# Side-chain swaps in a nanobody against ribosomal protein uS17

The starting design was a 118-residue nanobody modelled against the strands and adjoining loops of bacterial small ribosomal subunit protein uS17. All structures and outcomes here were computed, with no affinity measurements behind them.

Target sequence: MANEQQTQKTQRGRRKERIGVVVSNKMDKTITVAVERLVKHPLYGKYIKRTTKLMAHDEHNEANEGDVVRIMETRPLSKHKRWRLVEIIERAKKIQREETP

Starting nanobody: QVQLQESGGGLVQPGGSLRLSCAASGFTLDDYYMSWVRQAPGEGREWVSSILPSTGAAYYADSVKGRFTIARDNVKNTLYLLMDSLKSDDTAVYYCARFSFRERRMSWGQGTQVTVSS

Structure prediction before any mutation:
């Protein structure tokens, strides 16, 4: 329970999904998402956590910096984009409205 | 029961510094995505910074990059926002927030007021 961060999941016949935080949305229809993932240590063989940034397509410019999002692996949309936005799980800018009774 | 209590806000002159604290109870800070979000009078909420759970990687909005530092103390279970070179535009209520993947929601505190005034 204590570790609720997204771990990498692979399902046969399905594209990979990741959950992370949007850290940039400066480019049109493009967000940069920071995710943590398990990586096998090259020397010791045990798994460690690493941060990586993934570029994802956001067709309607819906996601903002600080949002927690789910992205899905896709066919390349450009040289650098291999992911697309599929869900905004929580918006940073709406936090206060949800706490106000 | 999850609780977040912000503190450390106050009145400060431009160019000054403050350290905000967010005391957490009911959960362990380094297991969750943690964020600072602020709201200026009459404006929408603005994301300020986030820290990732396991790696501790920190990210900042451009408006605060280089001036603010997010940090956590896992012994005290407290999240910090170290603010330097404060400007009048930084005047806002600052909230800390925890994202729970399991519940798919944010929890947040009641906020602490920062006022930068000359």
């Amino acid at each position: 329970m204590a570790n609720e961060q997204q771990t990498q999941k692979t399902q046969r016949g399905r594209r990979k999904e990741r959950i992370g935080v949007v850290v940039s949305n400066k480019m049109d229809k493009t967000i940069t998402v920071a995710v943590e993932r398990l990586v096998k240590h090259p020397l010791y063989g045990k798994y460690i956590k690493r941060t990586t940034k993934l570029m994802a397509h956001d067709e309607h410019n819906e996601a903002n910096e600080g949002d927690v999002v789910r992205i899905m692996e896709t066919r390349p949309l450009s040289k650098h984009k291999r992911w697309r936005l599929v869900e905004i799980i929580e918006r940073a800018k709406k936090i206060q409205r949800e706490e106000t009774p | 029961q999850v609780q977040l209590q912000e503190s450390g806000g106050g009145l400060v002159q431009p160019g000054g510094s403050l350290r905000l604290s967010c005391a957490a109870s009911g959960f362990t800070l380094d297991d969750y995505y943690m964020s600072w979000v602020r709201q200026a009078p009459g404006e929408g909420r603005e994301w300020v910074s986030s820290i990732l759970p396991s790696t501790g990687a920190a990210y900042y909005a451009d408006s605060v990059k280089g001036r603010f530092t997010i940090a956590r103390d896992n012994v005290k279970n407290t999240l910090y926002l170290l603010m330097d070179s404060l400007k009048s535009d930084d005047t806002a209520v600052y909230y800390c927030a925890r994202f729970s993947f399991r519940e798919r929601r944010m929890s947040w505190g009641q906020g602490t007021q920062v006022t930068v005034s000359s």

Numbering runs sequentially along each chain, without an antibody scheme, and residues belong to the nanobody unless marked as the target's.

CDR2 lay over target Glu36 and Lys49 to Thr51, with Ser54 and Thr55 supplying hydrogen bonds. CDR3 covered target Ile19, Val68, Ile89 and Glu90, while Tyr33 in CDR1 bonded to the target backbone. In the framework, Arg45 and Trp47 leaned on target loops, and Asp62 formed a salt bridge with target Lys26.

## Ser50 to Ile and Phe101 to Met

Ser50 in CDR2 grazed target Val21, and Phe101 in CDR3 rested on target Ile19. The variant came out about level with the start in the prediction and was not kept. Ile50 packed against target Val21 and Met101 against target Ile19, but the pose shifted. Tyr59 left target Lys53 and Met106 lost its backbone hydrogen bond to target Glu90, which may have offset the added packing.

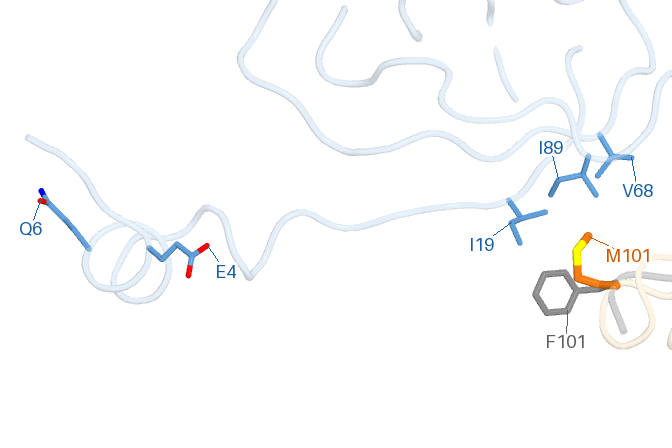
Phe101 to Met, with the old side chain gray, the new one orange, and target residues including Ile19, Val68 and Ile89 blue. Only one of the repeated predictions is pictured each time, with dashes for its possible hydrogen bonds; some don't hold up in repeat predictions, and the text doesn't count them.

## Asp31 to Tyr and Arg104 to Trp

Asp31 in CDR1 brushed target Ala2 and Asn3, while Arg104 in CDR3 lay against target Ile89. This pair came out behind. No reliable pose emerged, so neither aromatic swap could be singled out.

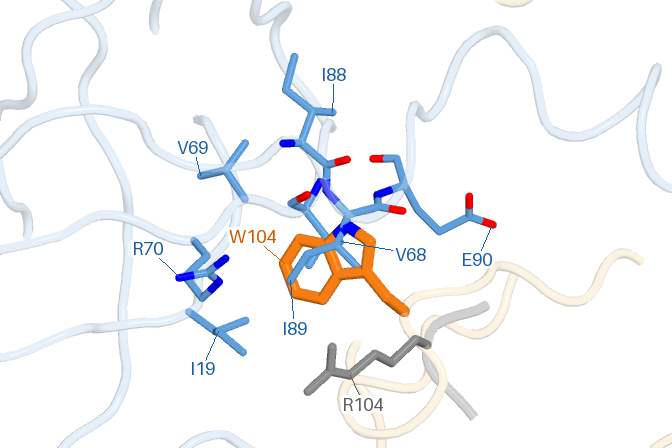
Arg104 to Trp, laid onto the earlier pose near target Arg70 and Ile89.

## Ser54 to Asn and Tyr59 to Glu

In CDR2, Ser54 touched target Lys49 and bonded through its backbone to target Glu36. Tyr59 covered target Val23, Ala34 and Lys53. The prediction put the variant behind, without a dependable pose. A carboxylate may have suited that partly hydrophobic patch poorly, though Asn54 could also have been responsible.

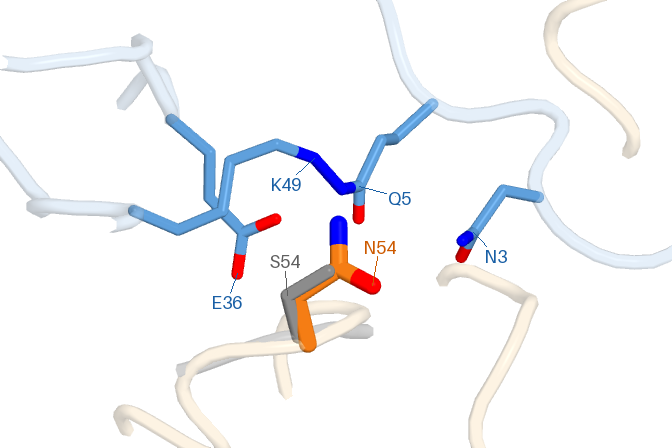
Ser54 to Asn, overlaid on the earlier pose beside target Glu36 and Lys49.

## Pro53 to Arg

Pro53 in CDR2 sat against target Glu36. Arginine came out behind, and the complex could not be modelled with confidence. Offering an opposite charge was not enough here, and there were no trustworthy contacts to explain why.

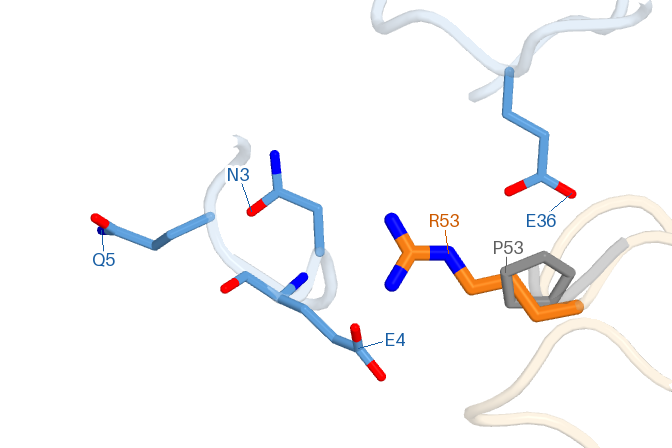
Pro53 to Arg near target Glu4 and Glu36.

## Ser100 to Leu and Arg104 to Asn

Ser100 in CDR3 had no consistent target partner, whereas Arg104 touched target Ile89. Together the swaps fell behind and left the pose uncertain. Asparagine lacks arginine's long aliphatic stem, so packing may have suffered, but Leu100's part was not isolated.

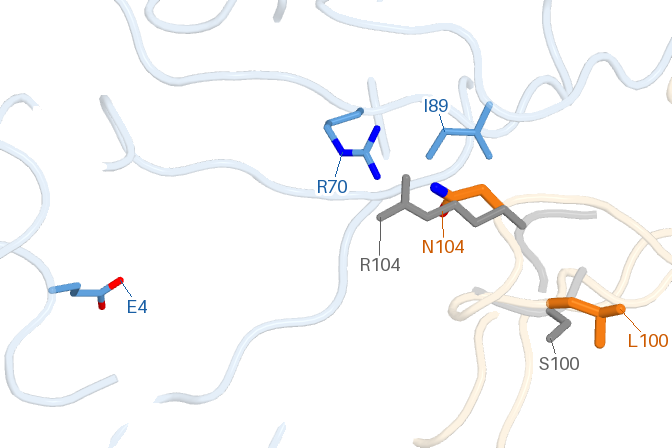
Ser100 to Leu and Arg104 to Asn, with target Glu4, Arg70 and Ile89.

## Ala97 to Tyr

Ala97, at the base of CDR3, made no lasting contact with the target. The prediction was essentially unchanged, and alanine stayed. The new ring only skimmed target Gly66 and Ala92, while the backbone hydrogen bond from Met106 to target Glu90 disappeared.

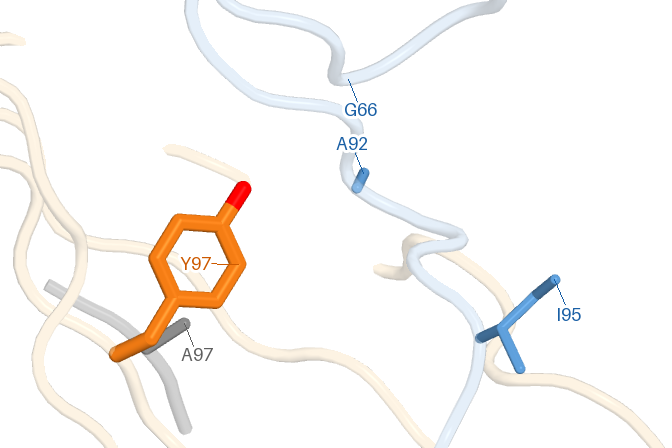
Ala97 to Tyr beside target Gly66, Ala92 and Ile95.

## Phe99 to Arg

Phe99 in CDR3 nestled against target Val68, Ile89 and Glu90. Its replacement came out behind, with no convincing pose. Putting a charge against two hydrophobic side chains probably cost more than the nearby glutamate could repay.

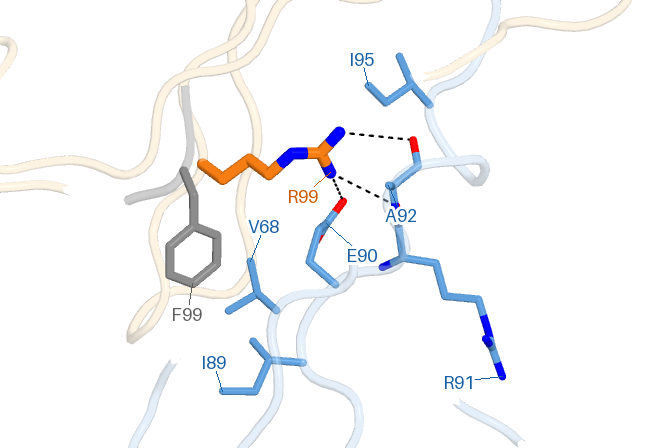
Phe99 to Arg among target Val68, Ile89 and Glu90.

## Pro53 to Arg and Phe101 to Met

Pro53 contacted target Glu36, and Phe101 contacted target Ile19. This combination finished roughly even with the start and was set aside. Arg53 made a salt bridge and a backbone hydrogen bond to target Glu36, and Ser54 gained a hydrogen bond to the same residue. However, Arg53 also approached target Lys49, where repulsion may have cancelled the benefit. Met101 stayed on target Ile19. Since Arg53 alone had fallen behind, methionine appeared to help in this setting.

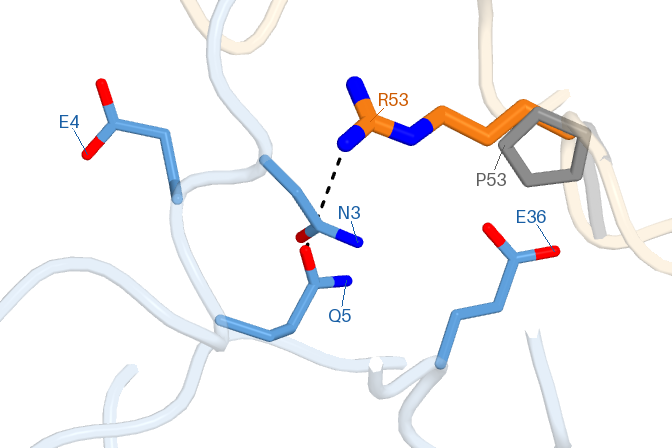
Pro53 to Arg, with target Asn3, Glu4, Gln5 and Glu36.

## Pro53 to Asp and Ser54 to Arg

Both original residues met target Glu36, and Ser54 also touched target Lys49. The variant trailed in the prediction and had no reliable placement. One plausible cause was like-charge pairing, with Asp53 near the target's glutamate and Arg54 near its lysine.

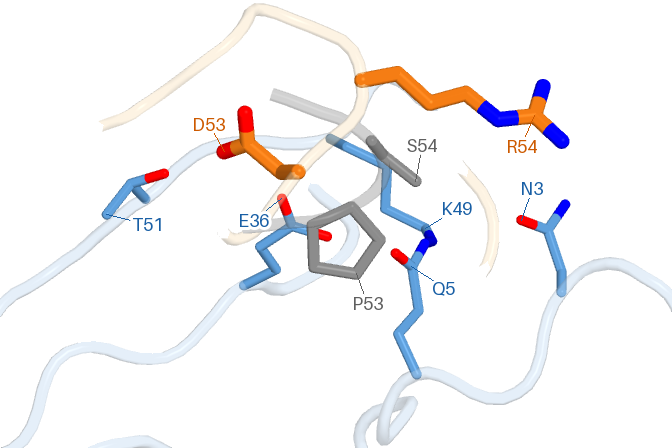
Pro53 to Asp and Ser54 to Arg, laid onto the earlier pose near target Glu36 and Lys49.

## Ser54 to His

Here Ser54, next to target Glu36 and Lys49, was swapped alone. Histidine came out behind, without a settled pose. All three variants with a larger residue here had lost ground, suggesting limited room, although only this one isolated the position.

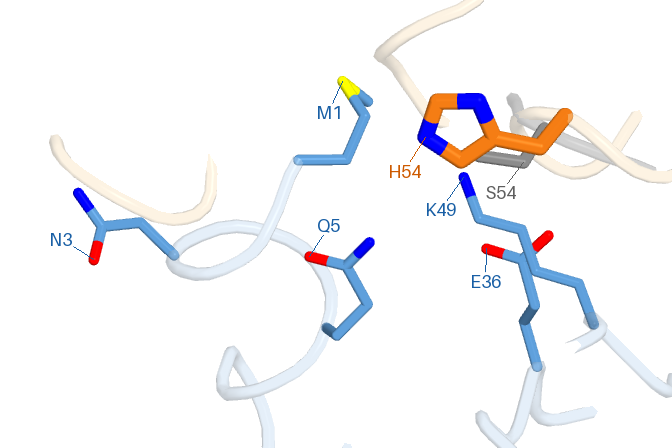
Ser54 to His beside target Glu36 and Lys49.

## Thr55 to Asn

Thr55 hydrogen-bonded to target Glu36 and Thr51 and pressed against target Lys49 and Arg50. The swap landed behind, and its pose was unresolved. Asparagine is also polar, but it probably could not reproduce the spacing of threonine's hydroxyl and methyl groups.

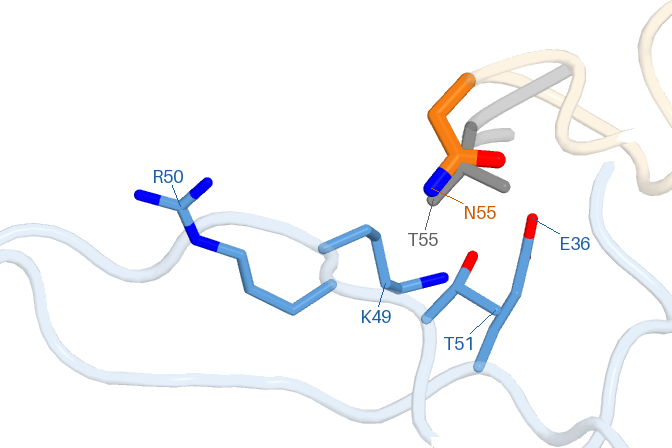
Thr55 to Asn, overlaid on the earlier pose with target Glu36, Lys49, Arg50 and Thr51.

## Gly56 to His

Gly56 in CDR2 made only glancing contact with target Glu36. The histidine variant came out behind and could not be placed confidently. Contacts did not explain this, but the turn may have needed backbone angles that glycine adopts more easily.

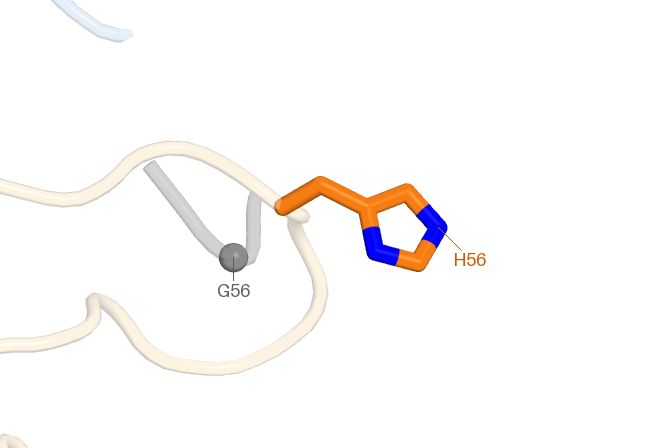
Gly56 to His, laid onto the earlier pose, with no target residue near enough to draw.

## Tyr59 to Phe and Met106 to Phe

Tyr59 lay across target Val23, Ala34 and Lys53, while Met106 in CDR3 touched target Glu90 and bonded to it through the nanobody backbone. This variant came out far ahead in the prediction and became the best design so far.

Phe59 kept the tyrosine's partners and added target Thr51. Phe106 preserved both interactions with target Glu90 and extended over target Val68, Arg91 and Ala92. Broader nonpolar packing was the likely reason for the gain, but the swaps arrived together and neither could take sole credit.

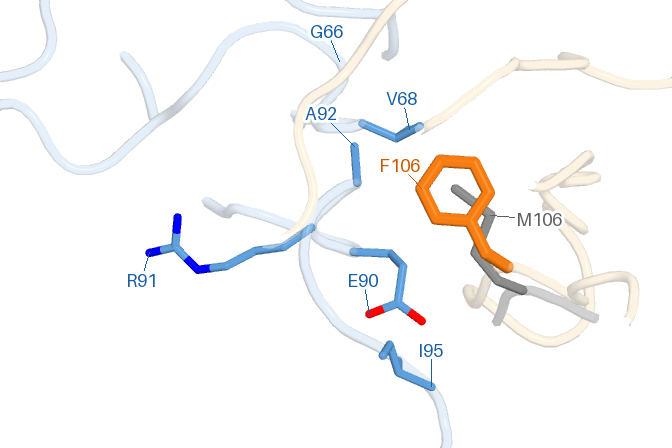
Met106 to Phe among target Val68, Glu90, Arg91 and Ala92.

## Arg105 to Phe

Arg105 in CDR3 only just reached target Glu90. With phenylalanine there, the variant fell behind the new best design so far. The ring's contact was equally faint, so packing offered no explanation. Longer-range attraction to the glutamate may have been lost.

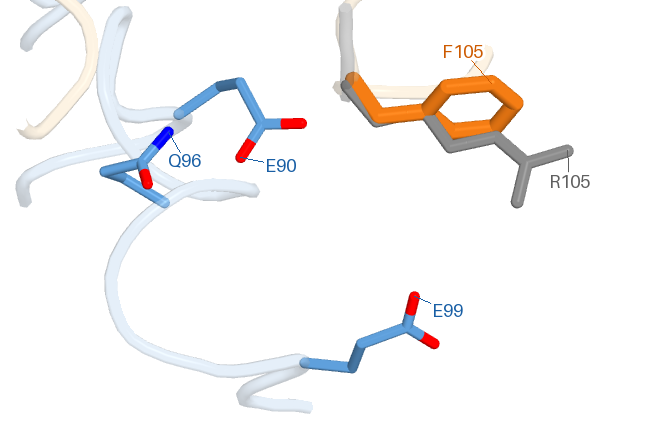
Arg105 to Phe near target Glu90, Gln96 and Glu99.

## Tyr33 to Leu

Tyr33 hydrogen-bonded to the backbone of target Ile19. Leucine came out ahead and was carried forward with both new phenylalanines. It gave up that bond and settled against target Val21, while Leu52 lost contact with target Ala34. A compact aliphatic side chain may have suited this hydrophobic strand better than a long ring whose hydroxyl had to shed water.

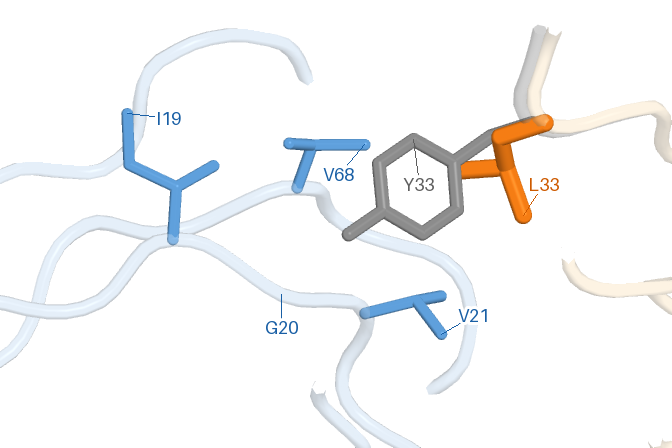
Tyr33 to Leu beside target Ile19, Val21 and Val68.

## Leu52 to Arg and Pro53 to His

Leu52 in CDR2 rested on target Glu36 and Thr51, with Pro53 against the same glutamate. The prediction placed this pair far behind the best design so far. The nanobody adopted a different pose, in which Arg52 bonded to the backbone of target Ile89, His53 bonded to target Glu90, and both packed against the latter. CDR2 had moved to the patch formerly held by CDR3, and its new bonds apparently did not compensate.

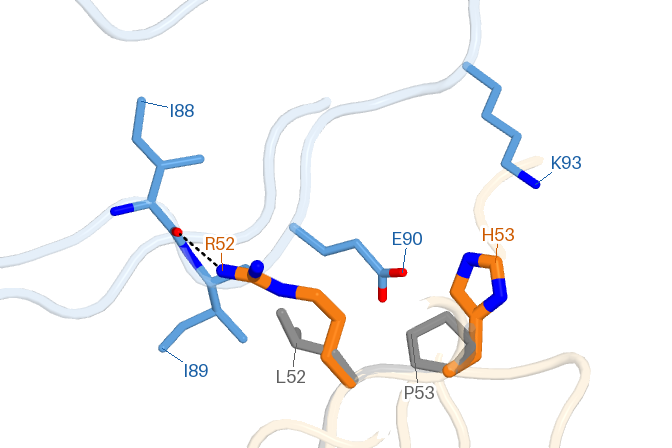
Leu52 to Arg and Pro53 to His near target Ile89 and Glu90, with the old binder laid onto the new pose.

## Phe101 to Met

Phe101 still lay against target Ile19 in the design carrying Leu33, Phe59 and Phe106. Made alone, the swap came out ahead and was kept. Met101 reached both target Ile19 and Ile89, probably because its flexible chain could fit between them. In the two earlier variants containing it, which had other partner swaps and finished level, it had packed only against target Ile19.

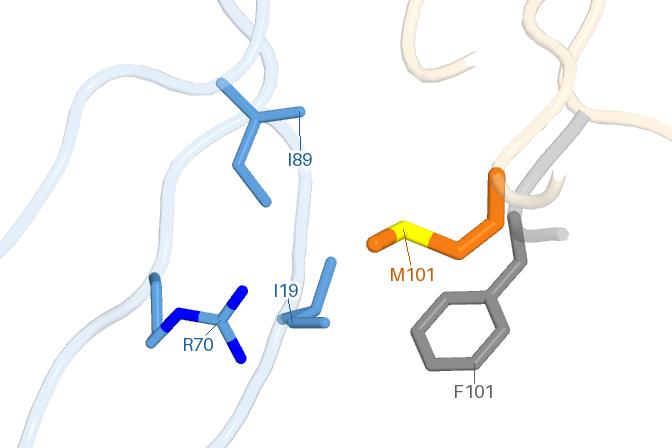
Phe101 to Met with target Ile19, Arg70 and Ile89.

## The resulting design

The best design overall combined Tyr33 to Leu, Tyr59 to Phe, Phe101 to Met and Met106 to Phe. It came out far ahead of the start, with a confidently predicted interface. In that model, Arg104 formed a salt bridge with target Glu87, despite lying near target Arg70, and framework Trp108 touched target Ala92.

Final nanobody: QVQLQESGGGLVQPGGSLRLSCAASGFTLDDYLMSWVRQAPGEGREWVSSILPSTGAAFYADSVKGRFTIARDNVKNTLYLLMDSLKSDDTAVYYCARFSMRERRFSWGQGTQVTVSS

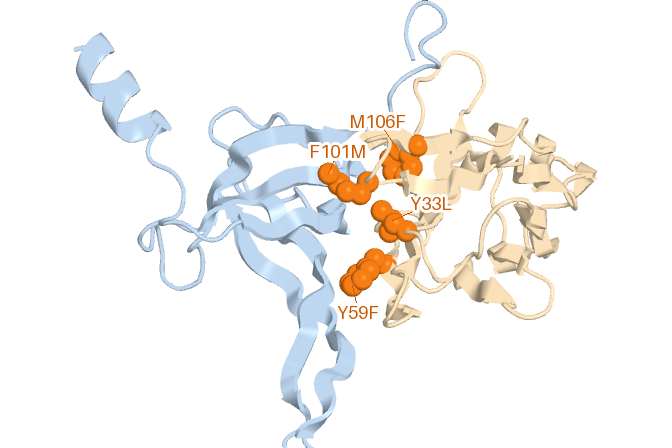
The final complex, with the target pale blue, the nanobody pale orange and the changed side chains as orange spheres.

## What this target wants from a binder

The predictions favored nonpolar side chains over the target's hydrophobic strand residues. Aliphatic ones suited position 33, on target Val21, and position 101, on target Ile19 and Ile89. Phenylalanine suited position 99, and the pair at 59 and 106 covered target Val23 and Ala34 on one side and target Val68 and Ala92 on the other.

Around target Glu36, Lys49 and Thr51, they favored the compact CDR2 run of Leu52, Pro53, Ser54, Thr55 and Gly56, with small hydroxyl side chains making hydrogen bonds. Keeping Arg104 and Arg105 near the target's glutamates was also preferred, although position 104 was only changed in pairs. The changes to avoid, by these predictions, were added bulk or charge in the CDR2 turn and a charged residue in place of Phe99.